# Tuning a nanobody against the sulfurtransferase TusA

The surface this nanobody covers lies mostly near the N-terminus of TusA, a sulfurtransferase from Pseudomonadota. It consists of a helical stretch and its flanking loops, with a small contribution from a loop late in the chain. All structures and binding outcomes here are computed, and none is measured.

Target sequence: MTDSSQIMLNPALLSDDAFCQDWGLFRSGEHNNLNINAQIEHYVDGKGLACPMPLLKLKMALKKTALGHAVYVTATDPNSKRDIAAFCQHAGYTLVQHTSITPSENTTDTIFHSIITKNC

Starting nanobody: QVQLQESGGGLVQAGGSLRLSCAASGSDIIGIFVGWYRQAPGKQRELLASITRSGRALYADSVKDRFTISRDNAKNTVYLQINSLKPEDTAVYYCNSLIVGRSGFLEDYWGQGTQVTVSS

A model of the two together, with the target as the first chain:
Amino acid sequence: MTDSSQIMLNPALLSDDAFCQDWGLFRSGEHNNLNINAQIEHYVDGKGLACPMPLLKLKMALKKTALGHAVYVTATDPNSKRDIAAFCQHAGYTLVQHTSITPSENTTDTIFHSIITKNC
Amino acid sequence: QVQLQESGGGLVQAGGSLRLSCAASGSDIIGIFVGWYRQAPGKQRELLASITRSGRALYADSVKDRFTISRDNAKNTVYLQINSLKPEDTAVYYCNSLIVGRSGFLEDYWGQGTQVTVSS
């Protein structure tokens, strides 16, 4: 019986306020259809960066990431969401993506969340 | 084992107030991110408020005038005071936290939820 999706995270992420805020938004929305089993070792804050910078930062983090562990990356550029997906498909990495919208009266801030598992 | 437990929900008339509690057991440390969410039938789960270990709070714009999050680290408990309740606040309310597990990694925990029902 496969009964636990388990997200585990590197305790060092606790000191990063940007991580904490992004993770809160990641846990919003509909997650019922996501079976996440990831050990997140690194976080990449790619918000406000244009492509290809979030992908480049992801690649650098993946070099430091142990096999079977994951990188959590956030971005605001839709081109970066697409770049990350294409990269993971080509590399054979498991990818989970979620899009969150920060609710406000007159503005929306869209954040693209990605969890990439270095499984090869 | 670490567990989160919500309490304080119930039936309340419009304009009323409730204080929701999220208590952690099985750990001496409540996580650095504690978030309150709600989900009404047919809607996505939304982030309402979050609080860091140091007490810094963030609120969704839709509730910032009516809801207050606070924490009591000595009791491993986070509170959500929900005031001026409206029928559209009817939902199941959940708490979520990152808490250090026995492995030394952070684990993502949810409570079971507490129902809030606001009648006219």
């Amino acid at each position: 019986m496969t009964d636990s999706s388990q997200i585990m995270l590197n305790p060092a992420l606790l000191s990063d306020d940007a991580f904490c805020q992004d993770w809160g938004l990641f846990r919003s929305g509909e997650h019922n259809n996501l079976n996440i089993n990831a050990q997140i070792e690194h976080y990449v804050d790619g918000k406000g960066l244009a492509c290809p910078m979030p992908l480049l930062k992801l690649k650098m983090a993946l070099k430091k990431t142990a096999l079977g562990h994951a990188v959590y990356v956030t971005a605001t550029d839709p081109n970066s969401k697409r770049d990350i997906a294409a990269f993971c498909q080509h590399a054979g990495y498991t990818l989970v993506q979620h899009t969150s919208i920060t609710p406000s009266e007159n503005t929306t801030d869209t954040i693209f969340h990605s969890i990439i598992t270095k499984n090869c | 084992q670490v567990q989160l437990q919500e309490s304080g929900g119930g039936l309340v008339q419009a304009g009323g107030s409730l204080r929701l509690s999220c208590a952690a057991s099985g750990s001496d440390i409540i996580g650095i991110f504690v978030g309150w969410y709600r989900q009404a039938p047919g809607k996505q789960r939304e982030l309402l408020a979050s609080i860091t270990r140091s007490g810094r709070a963030l609120y969704a714009d839709s509730v910032k005038d009516r809801f207050t999050i606070s924490r009591d680290n000595a009791k491993n408990t986070v509170y959500l005071q929900i005031n001026s309740l409206k029928p559209e606040d009817t939902a199941v309310y959940y708490c979520n936290s990152l808490i250090v597990g026995r492995s030394g990694f952070l684990e993502d925990y949810w409570g079971q939820g507490t129902q809030v029902t606001v009648s006219s």

Residues are numbered sequentially along each chain, without an antibody numbering scheme. At the outset, the binder's CDR3 lies along target M8 to L14 and reaches F19, W23 and R27. CDR1 meets target L14 and G24, CDR2 meets target D17 and Q21, and the framework covers target G24 to G29. Each step mutates the running best, initially this design, and is compared with it.

## R56K

What happens when lysine replaces this CDR2 arginine? The modelled interaction gets stronger, and R56K enters the running best. The arginine forms a salt bridge with target D17, whereas the lysine only grazes D17 and Q21. Both are positively charged, and the contacts do not explain the gain.

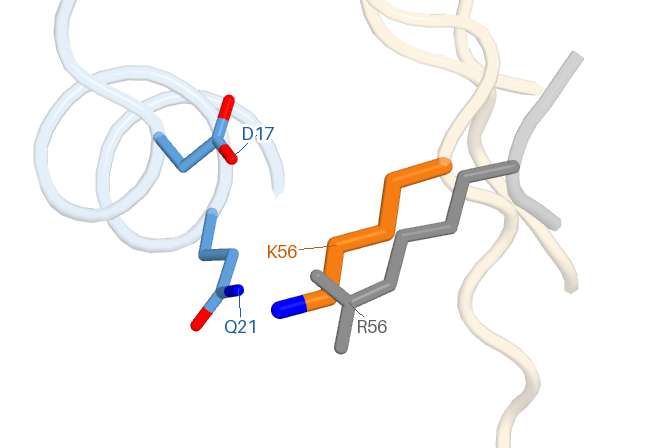
R56K beside target D17 and Q21, with the old side chain gray, the new one orange and target residues blue. Here and below, any dashes link polar atoms that lie close in one sampled model; the discussion ignores those that don't recur across predictions.

## F105I and E107Q

How does CDR3 take the loss of a ring and a negative charge? The design is a far poorer predicted binder and is dropped. Binder F105 rests against target M8, L9 and Q39, while isoleucine keeps only M8. Binder Q107 gains a hydrogen bond to target Q6, but framework Q44 and R45 lose their hold on target R27 and G29. Either mutation could be responsible.

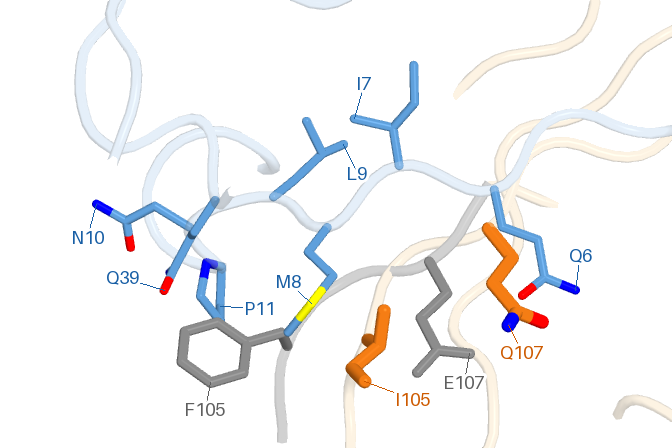
F105I and E107Q with target Q6 to P11 and Q39.

## A57I and V100L

What do larger hydrophobic side chains in CDR2 and CDR3 bring? They give a better predicted binder, and both are carried forward. Neither old residue touches the target consistently. Now binder I57 brushes target Q21, and L100 reaches the nonpolar ring of target P11. Binder D108 also gains a backbone hydrogen bond to target I7. Covering P11 plausibly helps, though the credit cannot be divided.

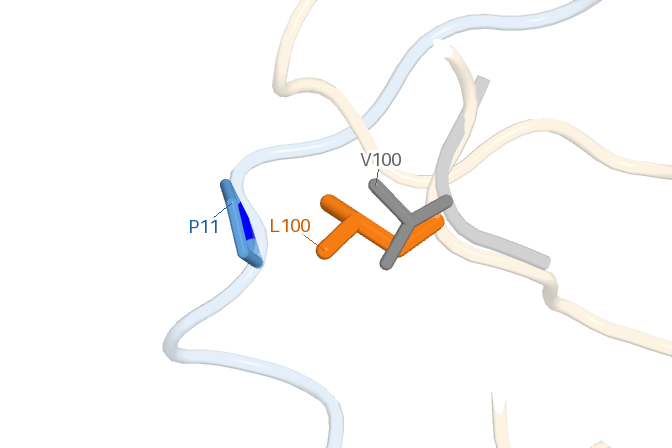
V100L next to target P11.

## G104N and F105I

Can CDR3 exchange a glycine and its aromatic neighbour together? The modelled interaction becomes much weaker, so neither change is kept. Binder N104, replacing a glycine that skims target P11, takes over the backbone hydrogen bond from binder L106 to target L9. Position 105 moves from target M8 and Q39 to Q6, and the nanobody sits differently. The loop seems to slip out of register, perhaps because asparagine permits fewer backbone shapes than glycine.

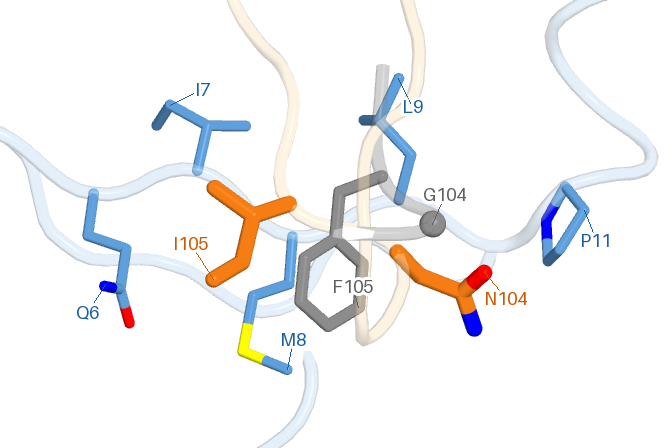
G104N and F105I near target Q6, I7, M8, L9 and P11, with the old binder overlaid on the new pose.

## R53S and L98G

What follows from shrinking one side chain in CDR2 and another in CDR3? A much poorer predicted binder results, and it is discarded. Position 53 only skirts target L14, before and after. Binder L98, however, lies against target F19 and W23, and glycine leaves those rings uncovered. Binder D108 also loses its hydrogen bond to W23. The missing leucine is the likelier cause.

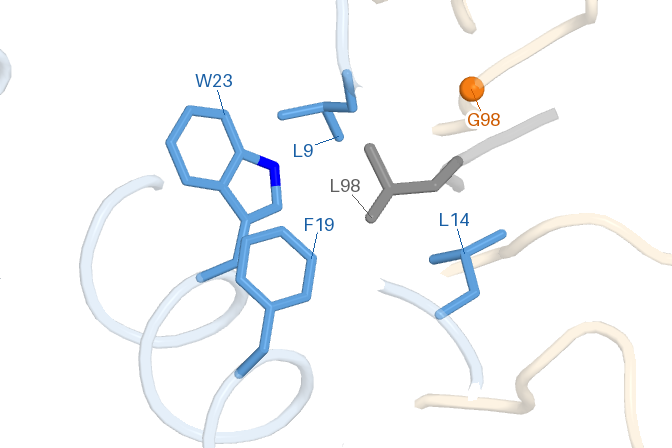
L98G facing target L9, L14, F19 and W23.

## L58Y and Y109L

Does it matter if CDR2 gains a tyrosine while CDR3 loses one? Predicted binding stays about level, and the running best stands. Binder Y58 meets target Q21 and P103 more loosely than leucine does, and L109 gives up the tyrosine's contact with target Q6. New contacts elsewhere, including binder T52 with target C20, may compensate.

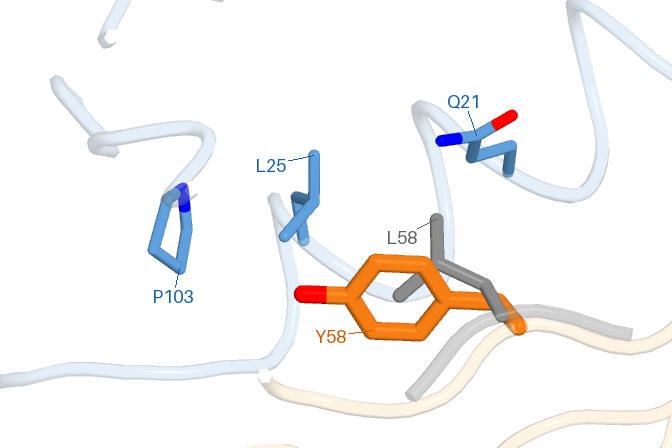
L58Y alongside target Q21, L25 and P103.

## F33L

Can leucine stand in for this CDR1 phenylalanine? The modelled interaction weakens, so F33 stays. Its ring spans target C20 and G24, while leucine reaches only C20. Glycine leaves an open spot on a helix, which a broad, flat ring probably covers better.

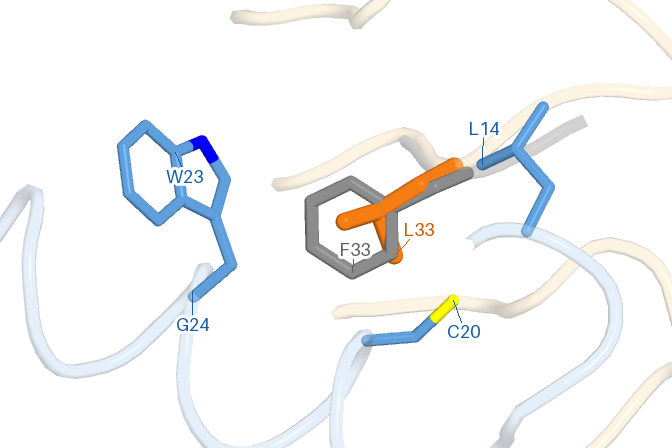
F33L against target L14, C20, W23 and G24.

## I32P

How does proline fare one position earlier in CDR1? The design is about as good a predicted binder as before, and I32P is not adopted. Proline leans on target L14 just as isoleucine does, suggesting that a compact side chain suffices here.

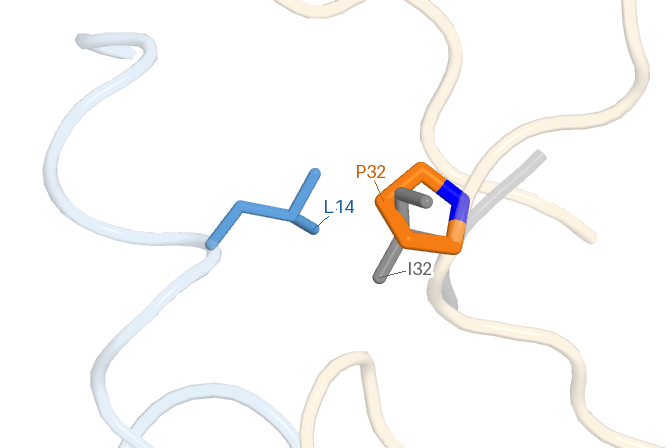
I32P beside target L14.

## R53S and F105Y

What if serine in CDR2 comes with tyrosine in CDR3? The modelled interaction hardly changes, and neither is retained. Binder S53 hydrogen-bonds to the backbone of target L14. Binder Y105 keeps the phenylalanine's contacts with target M8 and Q39, spreads onto L9 and N10, and hydrogen-bonds to Q39 and E41. Meanwhile binder D108 and Y109 let go of target I7 and Q6, possibly cancelling the gains.

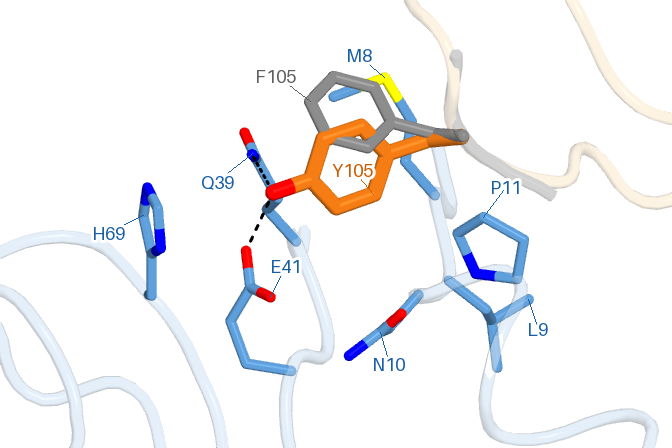
F105Y among target M8 to P11, Q39, E41 and H69.

## F105M and L106N

How do methionine and asparagine serve at these adjacent CDR3 positions? They make a poorer predicted binder and are set aside. Binder M105 keeps target M8 but loses Q39. Binder L106 lies against target L9, N10, P11 and L14, whereas asparagine retains only L9 and L14. A polar amide may suit this largely nonpolar patch less well, although the methionine could contribute too.

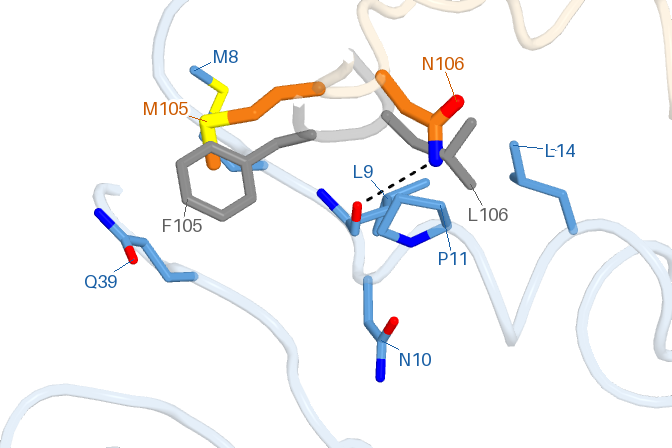
F105M and L106N with target M8 to P11, L14 and Q39.

## L106F

What does an aromatic ring do at CDR3 position 106? It weakens the modelled interaction, and the leucine remains. Phenylalanine preserves the backbone hydrogen bond to target L9 but no longer nestles against L9 and N10. Binder L98 and L100 also lose target F19 and P11, respectively. The ring may crowd its neighbours, so hydrophobicity alone seems insufficient.

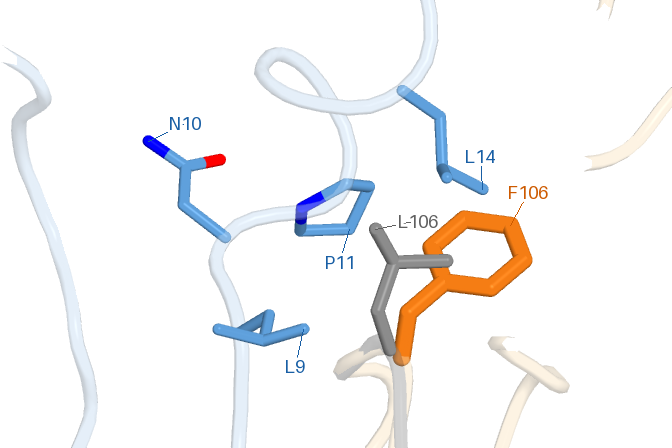
L106F near target L9, N10, P11 and L14.

## R53N

What comes of replacing this CDR2 arginine with a neutral amide? Predicted binding is essentially unchanged, as is the running best. Asparagine settles against target L14, where arginine only grazes L14 and S15. The positive charge appears dispensable.

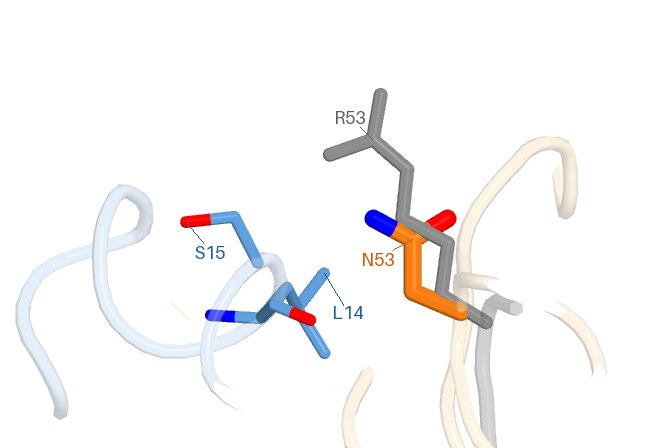
R53N by target L14 and S15.

## L98H and L106F

How does phenylalanine at 106 behave with histidine elsewhere in CDR3? The modelled interaction roughly matches that of the running best, which stays in place. Binder H98 meets target L9 and L14 instead of F19 and W23, while F106 again covers P11 and L14. Since L106F alone is a poorer predicted binder, histidine appears to offset it, perhaps by filling space beside target L9.

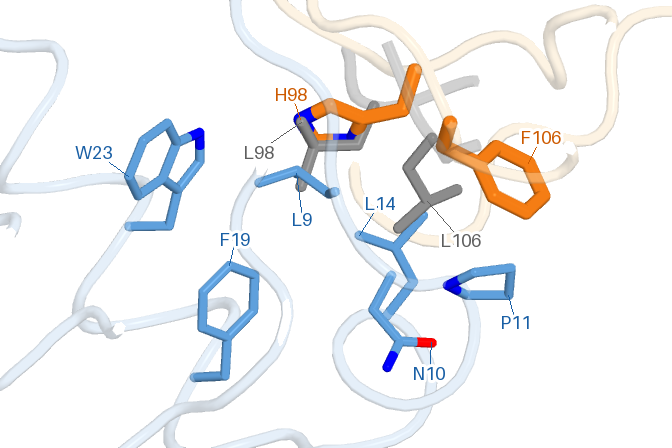
L98H and L106F with target L9 to P11, L14, F19 and W23.

## L106K

Can CDR3 position 106 carry a positive charge? This variant is a poorer predicted binder and is not kept. Lysine makes no lasting contact with the target, forfeiting even the leucine's backbone hydrogen bond to target L9, and the nanobody repositions. The patch around target P11 and L14 probably offers a charge too little in return for shedding its water.

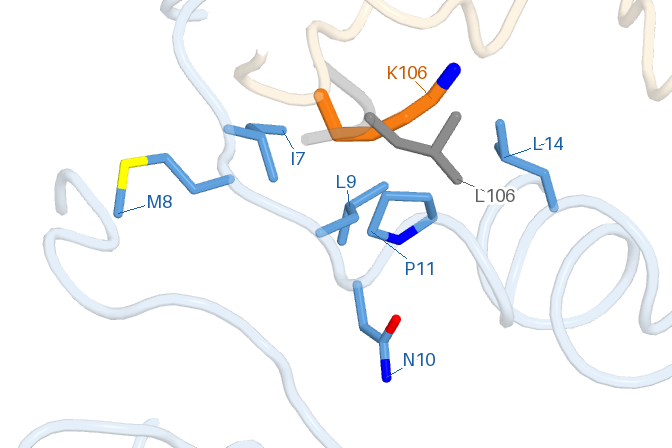
L106K near target I7 to P11 and L14.

## L98E

And a negative charge at CDR3 position 98? The modelled interaction gets far weaker, so L98 is retained. Glutamate abandons target F19 and W23 for a salt bridge with target R27. The nanobody moves, and framework Y37 loses its hydrogen bond to target G24. The new ion pair seems a poor trade for covering the hydrophobic face of the helix.

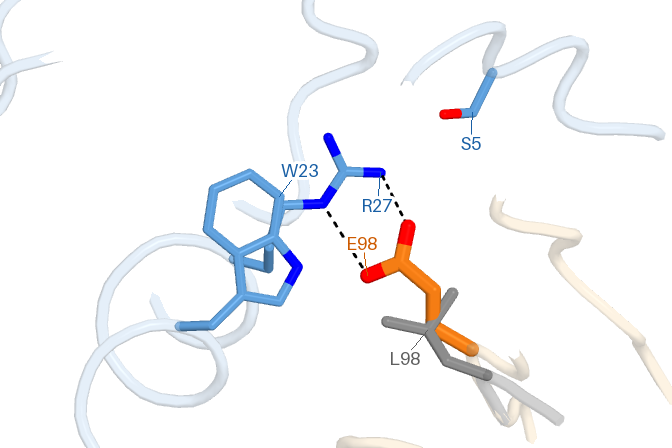
L98E with target S5, W23 and R27, the old binder superimposed on the new pose.

## I32P and L106N

What happens when proline in CDR1 accompanies asparagine in CDR3? The outcome is a poorer predicted binder, and both are dropped. Binder P32 now loses target L14. Binder N106 keeps the backbone hydrogen bond to target L9 but no longer lies snugly against L9 and N10, and binder L98 slips off target F19. Because I32P alone changes little, asparagine is the likelier culprit.

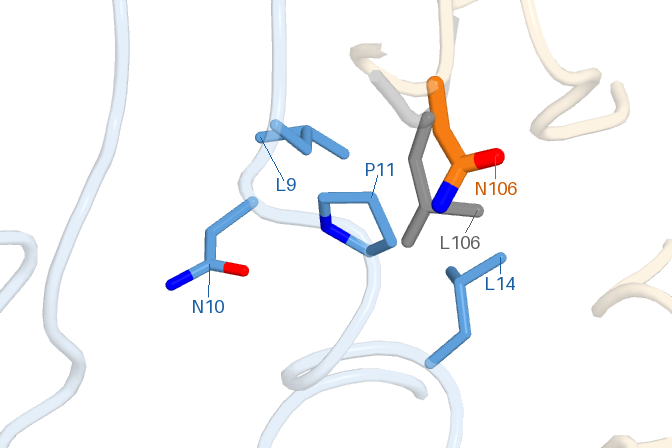
L106N beside target L9, N10, P11 and L14.

## I32T and F105I

How does threonine in CDR1 combine with isoleucine in CDR3? The modelled interaction grows stronger, and both mutations join the running best. Binder T32 still touches target L14, I105 keeps the phenylalanine's contacts with target M8 and Q39, and binder T52 gains target C20. Such small differences do not clearly explain the gain. They do suggest that the earlier losses with F105I depend on its context, including E107Q or G104N.

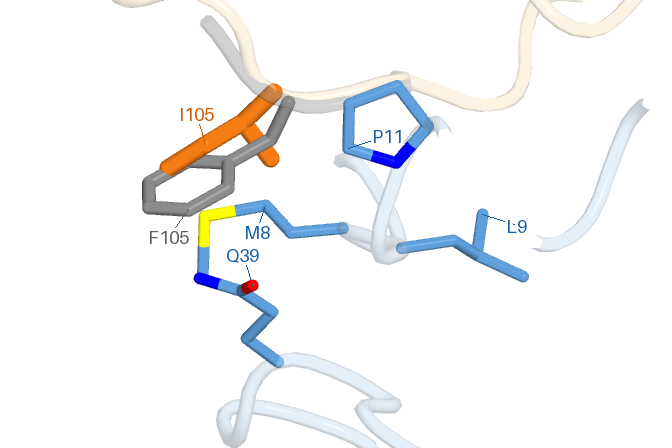
F105I with target M8, L9, P11 and Q39.

## The resulting design

The best design overall carries I32T, R56K, A57I, V100L and F105I. It is a far better predicted binder than the starting nanobody, and its interface is modelled with confidence.

Final nanobody: QVQLQESGGGLVQAGGSLRLSCAASGSDIIGTFVGWYRQAPGKQRELLASITRSGKILYADSVKDRFTISRDNAKNTVYLQINSLKPEDTAVYYCNSLILGRSGILEDYWGQGTQVTVSS

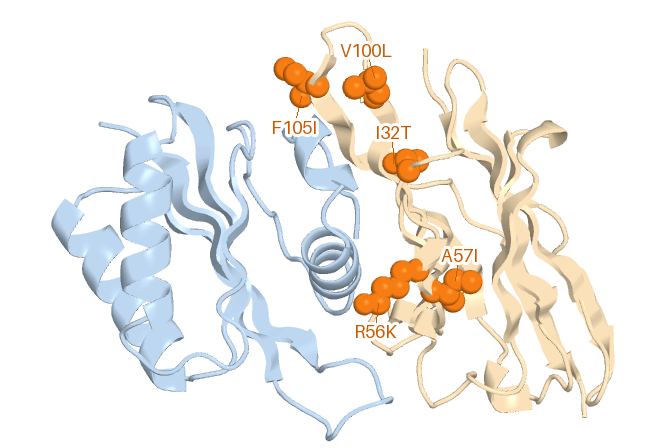
The final complex, with the target pale blue, the binder pale orange and the mutated side chains as orange spheres.

## What TusA wants from a binder

The predictions favor hydrophobic side chains of well-matched shape at the centre. Binder L106 covers target L9 to P11 and L14, L98 covers target F19 and W23, and L100 reaches target P11. The aromatic ring of binder F33 spans target C20 and G24. Position 105, beside target M8 and Q39, can take isoleucine, phenylalanine or tyrosine, depending on the other mutations.

Polar contacts surround this core. The backbones of binder L106 and D108 pair with target L9 and I7, and D108 also hydrogen-bonds to target W23 and forms a salt bridge with R27. Framework Y37 and R45 bond to the target backbone at G24, R27 and G29, though neither is tested by mutation. Lysine is favored over arginine at binder position 56, while positions 32 and 53 accept smaller or polar residues.

The predictions argue against glycine or glutamate at binder position 98, leucine at 33, and lysine, asparagine or an uncompensated phenylalanine at 106. E107Q and G104N remain suspect, though neither is tried alone. In these models, a new hydrogen bond or salt bridge is no reason to disturb the hydrophobic fit or the backbone pairing of CDR3.